# Fitting a minibinder to a charged helical surface

How do you grip a surface that is mostly charge? The site on our target, a B12 binding domain protein from Tautonia, is largely helical and rich in arginine, lysine, glutamate and aspartate, with a few hydrophobic side chains among them. Water already solvates those charges well, so a binder must pay for any it buries.

Here is the target: MSPVEAQPPLHLSYFDRLLQLDRHGAIKLVERFLLDREGDVAALYAEVLVPALVHTGQQWQEDRISVAHEHYISEVTRDLILRHGPRLWASPEAVHSTAVACCAPNERHVLGLLMAADILRAAGLDVHLLGEGAPPESVGDFVAEVDADVLALSVSLPEHVDDASALIEGARARRPSLLVVAGGRGLAELPDPAARVGADYVTNDLRDLHRELPRLLKRPSPGSSRRDRPPQPS

And here is our starting minibinder, 86 residues long: DPLEEVYERITDPELKEYYKLFLEKMAGKGDLVDIDDAIEAAKEADDADPQYPLGVDELLEKKFKEEGDIVSKEELKKYFKKLFGI

Here is the predicted structure of the unmutated complex.
């Protein structure tokens, strides 16, 4: 059997550099990844940044790193998302749909949402990013105000699933044709997470979201009137 | 100059500083470049950060050394645009 060179996964190397307070080294790891992948920011999100944030959260929950380390790693990661994300939508598709993107109620972690918003923008959607902390009623009002075609919801903790489901239900009451896509670590271990939260699509891999968005945007939304539904070919 | 056009499109500050050093080392070269000179320029650009080299020299070697020793600046521009995702 050929020896496999034992190198740590890139997301763990990224985490380790930041734990050593080596911000520059973390930046360079990301730059090298992007060079190796010809600027594939979606791959960066899916293979390095998302797993690194998941690992950071686990380390914090297990008291293996301080809140200060968690915050530091999160802020450096935010900078890298904001720095590289526009490359995904630098040559955007024609804008043809409107999205609202927010975190589930009581969520404090917005970074997954920022990355999802970049994916939505790359697919040509006009994204209204609400971030964290928006009350569910306000989200529903805003969805109606902008005639949103899509609600993208980030659910990072399993204990927020019921609140996320209520938020989705309220938004659909205001906009019955709304397509709801959801993701986040809080949905990862649920059987049939889309049905559980009331979303049309759930994924924890941003590359899956990127690949599936064109198909999802063409399907009829739940609650759509017959007048709004495209004719079915025989 | 094709290579200067790449510089203008780079938005990432760290990559832009790296490429600026590479570009300075490529100054005075004509439209056709010995790939070993480009590889050396890329390696020397990493001298500013020896702990965390970007390794563009290795990528240039992998891409171009199998196909010949001479490359045009237009071919390098096309490769860098692909490599940097711009």

Every structure and outcome here is computed from models of the complex, and none is measured. We compare each design with the baseline, the best one so far. Substitutions are always in the binder.

## Leu54Tyr

Built from the starting sequence, Leu54Tyr is predicted to be a much weaker binder. Leu54, in a binder loop, lies against the target's Lys28 and Leu35 and makes a backbone hydrogen bond to its Arg32. Tyrosine keeps all that and adds a hydrogen bond to target Glu31. These contacts don't explain the loss, though a rigid ring may fit poorly here.

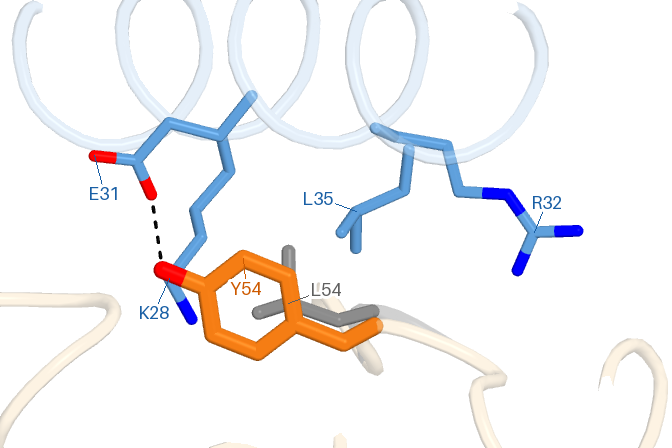
Leu54Tyr beside target Lys28, Glu31, Arg32 and Leu35, with the old side chain gray, the new one orange and target residues blue. Each close-up shows one of several predicted models, with close polar atoms joined by dashes; the discussion ignores those that don't recur across predictions.

## Asp49Tyr

For Asp49Tyr, the modelled effect on binding is strongly unfavorable. This loop aspartate hydrogen-bonds to the target's His24 and forms a salt bridge with its Lys28. With tyrosine, the binder has no reliable placement, plausibly because a bulky neutral ring cannot replace a compact negative charge.

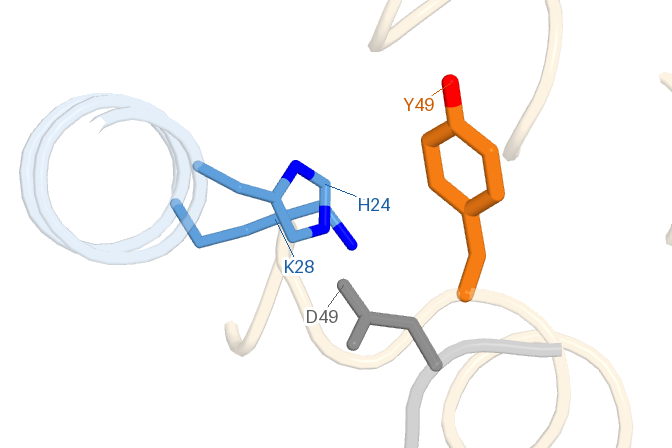
Asp49Tyr, laid onto the earlier design's pose, with target His24 and Lys28.

## Glu58Lys

With Glu58Lys, the predicted hold on the target is about the same. Glu58, on binder helix 4, forms a salt bridge with target Arg32, while lysine finds no lasting partner. Backbone hydrogen bonds appear from binder Tyr52 and Pro53, so the bridge seems dispensable or compensated. The baseline stays.

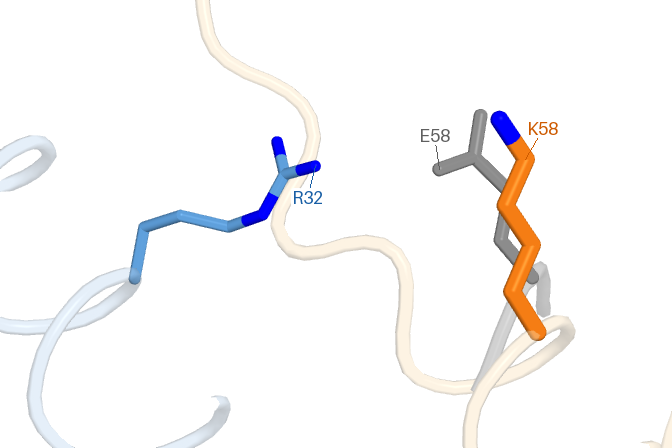
Glu58Lys with target Arg32.

## Leu54Phe

Leu54Phe brings a large loss in computed affinity. Phenylalanine keeps leucine's contacts and also touches target Glu31. Since it has no hydroxyl, the likely trouble with both it and tyrosine is the ring itself.

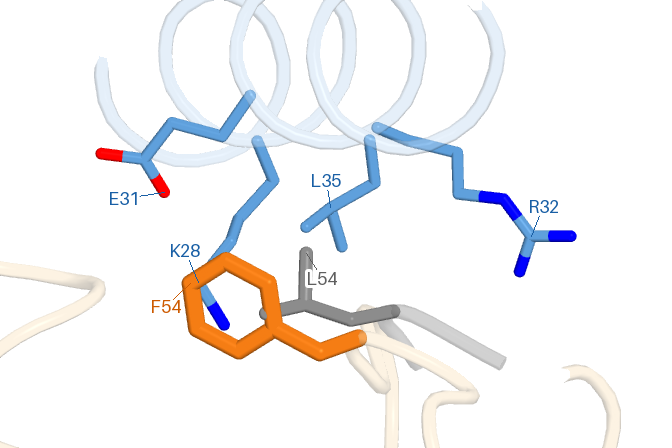
Leu54Phe with target Lys28, Glu31, Arg32 and Leu35.

## Leu59Trp+Gly85Asn

The Leu59Trp+Gly85Asn design is predicted to bind far more weakly. Leu59, on binder helix 4, rests against target Leu35, while Gly85, in the binder's tail, only grazes the target. Afterward, the docking is uncertain. Tryptophan may crowd the leucine pairing, or the tail may need glycine's flexibility; we cannot separate the two.

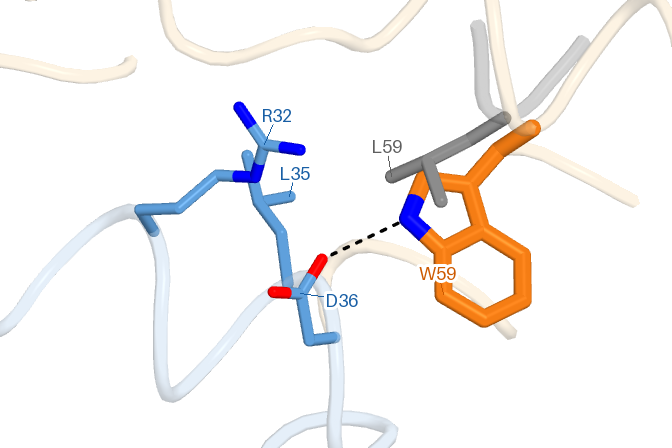
Leu59Trp with target Arg32, Leu35 and Asp36.

## Glu14His+Leu15His

The computed effect of Glu14His+Leu15His on binding is heavily unfavorable. On binder helix 2, Glu14 lies against target Ile27 and Glu31, and Leu15 brushes Glu31 and Leu35. The double histidine yields no trustworthy complex, so we have no new contacts to read, and either substitution could be responsible.

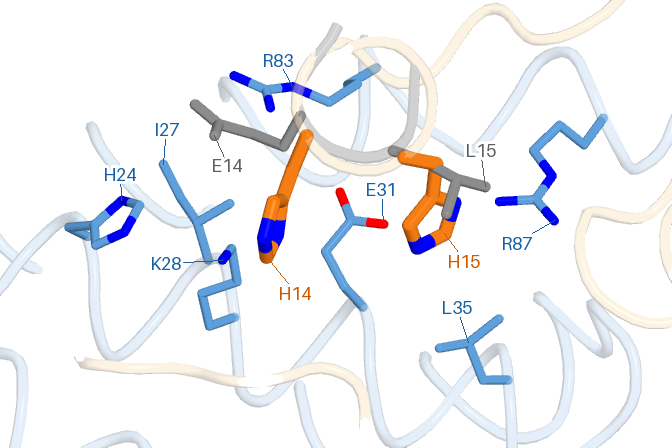
Glu14His+Leu15His, laid onto the earlier design's pose, with target Ile27, Lys28, Glu31 and Leu35 among the residues drawn.

## Tyr52Phe

Tyr52Phe loosens the predicted hold. The binder's loop tyrosine nestles among target Arg17, Asp22, Gly25 and Lys28, hydrogen-bonding to Asp22. Phenylalanine keeps much of the packing but loses Asp22, and binder Leu54 slips off Lys28. The hydroxyl probably anchors the ring and steadies the loop.

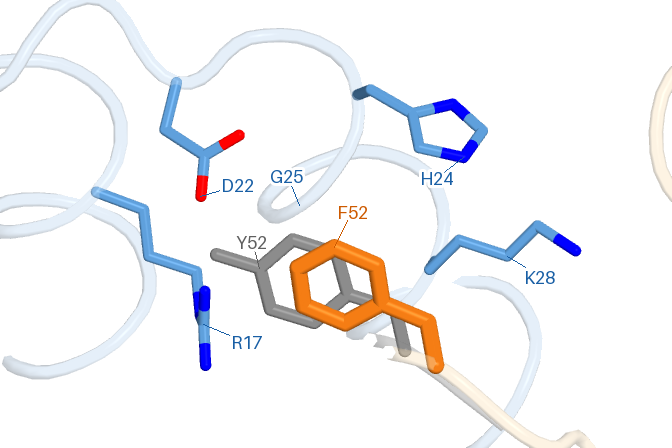
Tyr52Phe with target Arg17, Asp22, His24, Gly25 and Lys28.

## Pro13Asp+Tyr52His

For Pro13Asp+Tyr52His, we see a steep drop in predicted affinity. Pro13, on binder helix 2, contacts target Arg83, and Tyr52 is the ring we just met. The new design settles into no dependable position. Histidine may be too short to reach Asp22, but losing the proline could matter too.

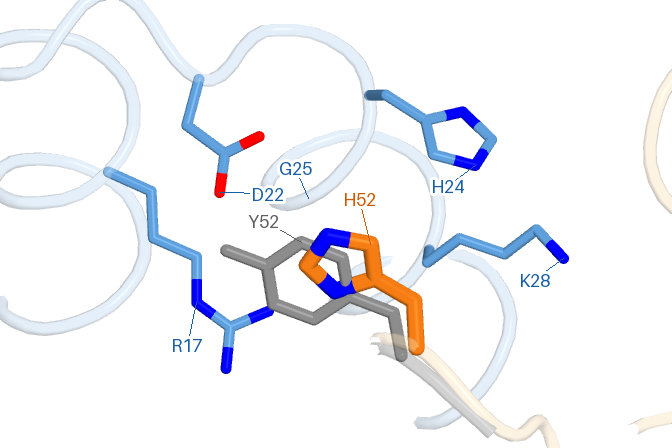
Tyr52His with target Arg17, Asp22, His24, Gly25 and Lys28.

## Leu54Trp+Glu58Lys

Leu54Trp+Glu58Lys comes out as a much weaker binder in the model. Where Leu54 met target Lys28 and Leu35, and Glu58 paired with Arg32, no convincing interface remains. Glu58Lys alone changed little, so suspicion falls on tryptophan, in line with the other rings at position 54.

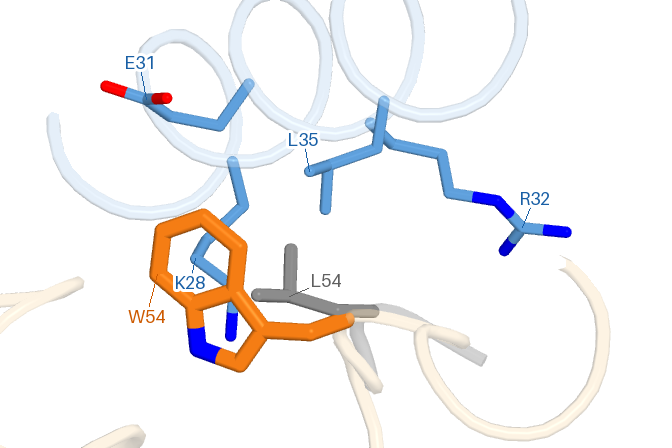
Leu54Trp with target Lys28, Glu31, Arg32 and Leu35.

## Lys82Leu

The predicted effect of Lys82Leu on binding is favorable. Lys82, on binder helix 5, both touches target Glu38 and forms a salt bridge with it; leucine keeps only the packing. Binder Pro53 gains a backbone hydrogen bond to target Arg32, while binder Leu83 eases off target Leu35.

Why would giving up a salt bridge help? Perhaps an exposed ion pair earns little, and leucine offers similar packing with no charge to desolvate. This design becomes the baseline.

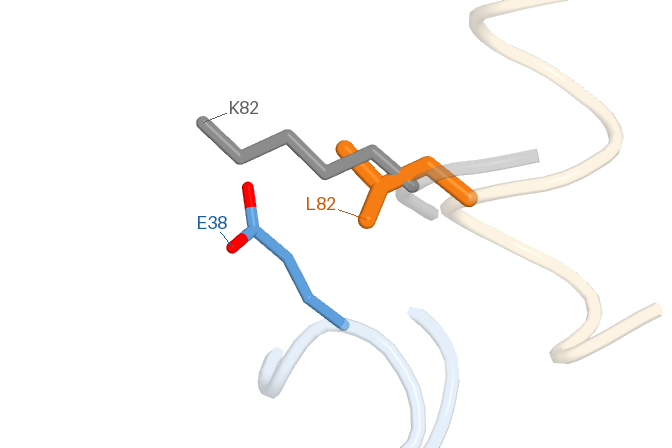
Lys82Leu with target Glu38.

## Leu83Phe

Add Leu83Phe, and the modelled grip is looser. At this helix 5 position, both side chains only skim the target around Leu34 and Leu35. Binder Pro13 gains contact with target Arg83, but Pro53 loses its backbone bond to Arg32. The ring may shift the binder without finding useful packing. We keep Leu83.

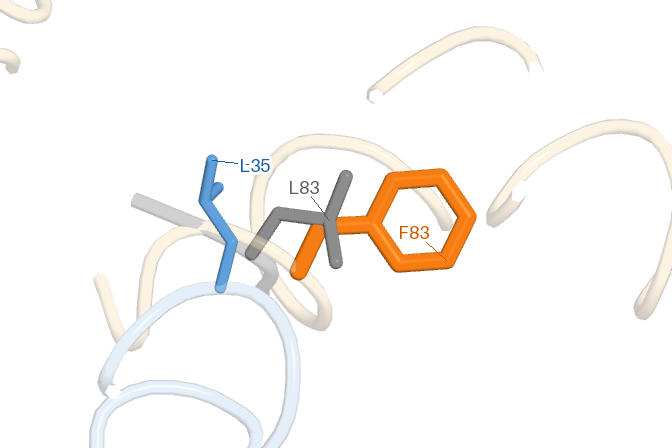
Leu83Phe with target Leu35.

## Asp12Val+Leu15Tyr

Asp12Val+Leu15Tyr gives a gain in computed affinity. The binder's loop residue Asp12 pairs with target Arg83 but sits near the negative Glu31. Valine gives up both attraction and repulsion, resting against target Glu31 and His84.

Leu15 scarcely reaches Glu31, whereas tyrosine lies against Glu31 and Leu35 and hydrogen-bonds to the Glu31 backbone. Binder Glu14 also gains packing, and Leu82 a backbone bond to target Arg87. Either substitution could contribute, and both join Leu82 in the baseline.

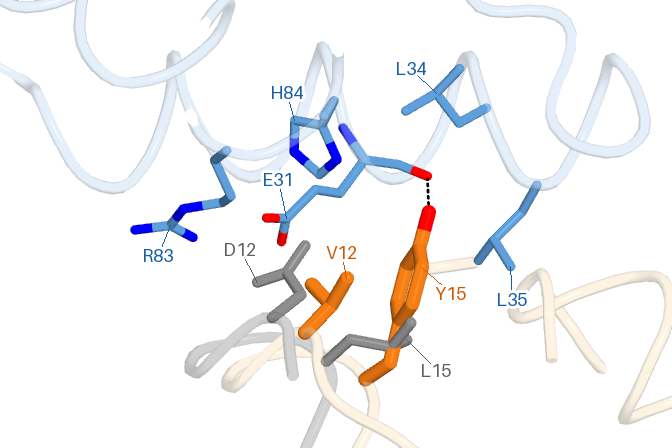
Asp12Val+Leu15Tyr with target Glu31, Leu34, Leu35, Arg83 and His84.

## Glu14Ser+Glu58Phe

Against that baseline, Glu14Ser+Glu58Phe is predicted to be far weaker. Binder Glu14 now stretches along target Ile27, Lys28 and Glu31 and forms a salt bridge with Arg83, despite Glu31's nearby negative charge. Serine manages only a hydrogen bond to Glu31. Phe58 loses the bridge to target Arg32 and finds no stable replacement. Both losses may count.

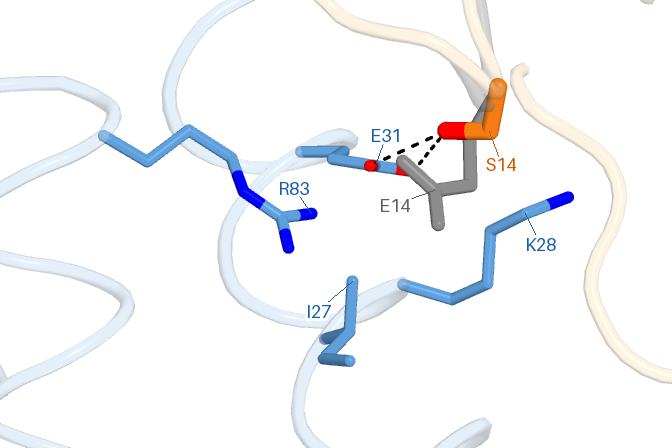
Glu14Ser with target Ile27, Lys28, Glu31 and Arg83.

## Tyr15Phe

The modelled effect of Tyr15Phe on binding is sharply unfavorable. The ring still contacts target Glu31 and Leu35, but the hydrogen bond to the Glu31 backbone is gone. Binder Val12 and Leu54 also lose packing, suggesting that this one hydroxyl helps align the wider interface.

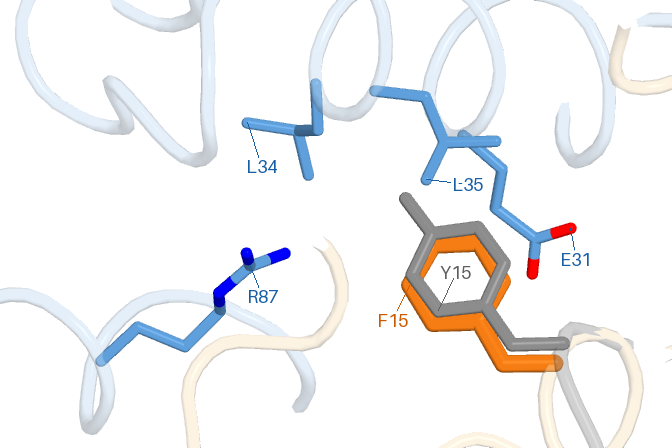
Tyr15Phe with target Glu31, Leu34, Leu35 and Arg87.

## Glu14Ser+Glu58Ser

With Glu14Ser+Glu58Ser, the predicted hold is looser. Ser14 again trades broad packing and the Arg83 bridge for a hydrogen bond to target Glu31, and Ser58 makes no persistent contact. Earlier, position 58 tolerated losing its bridge, which points toward Ser14 without isolating it. The milder loss here suggests that Phe58 carries a cost of its own.

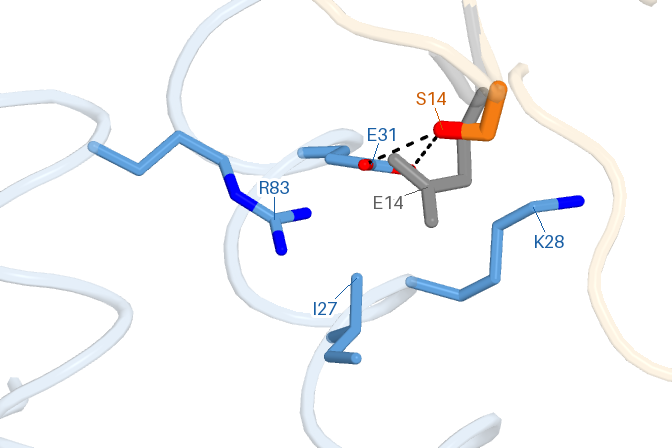
Glu14Ser with target Ile27, Lys28, Glu31 and Arg83.

## Tyr15Leu

Tyr15Leu causes a large loss in predicted affinity. The restored leucine hardly reaches target Glu31, so tyrosine's packing and hydrogen bond vanish, and binder Glu14 loses contact with target Lys28 and Glu31. Val12 is still present, so the baseline evidently depends on Tyr15, while valine's own contribution remains unknown.

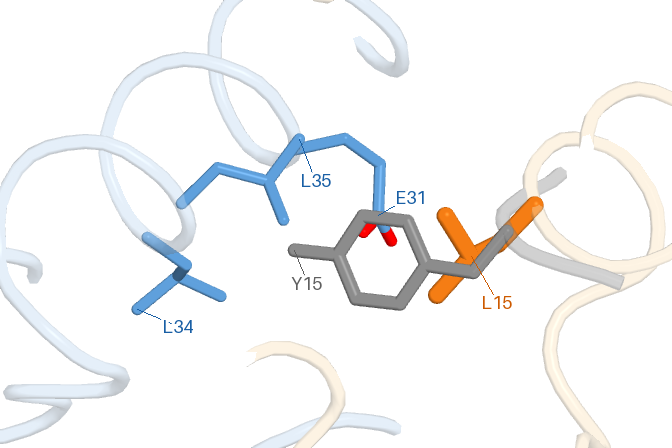
Tyr15Leu with target Glu31, Leu34 and Leu35.

## What this target wants

The best design carries Asp12Val+Leu15Tyr+Lys82Leu. Its modelled interface is confident, and it is predicted to bind far better than the start.

Here is its sequence: DPLEEVYERITVPEYKEYYKLFLEKMAGKGDLVDIDDAIEAAKEADDADPQYPLGVDELLEKKFKEEGDIVSKEELKKYFKLLFGI

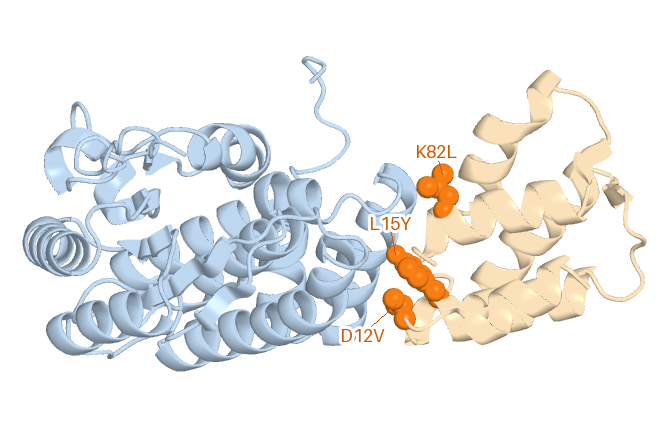
The whole final complex, target pale blue and binder pale orange, with side chains that differ from the start as orange spheres.

The predictions favor tyrosines at binder positions 15 and 52, where each ring packs and each hydroxyl finds a partner: the target's Glu31 backbone and Asp22, respectively. They favor aspartate at 49, facing target His24 and Lys28, and probably glutamate at 14, reaching Arg83.

They also favor moderately sized aliphatic side chains: leucine at 54 beside target Lys28 and Leu35, at 82 against Glu38, and at 83. Leu59 and Val12 fit that pattern, though neither is tested alone, and Phe84 adds contact with target Leu35.

What the models discourage is putting aromatic rings at 49, 54 or 83, or stripping either tyrosine of its hydroxyl. Salt bridges need judging one by one, since those at 58 and 82 appear expendable. On this charged surface, the predictions favor close packing held in place by well-aimed hydrogen bonds.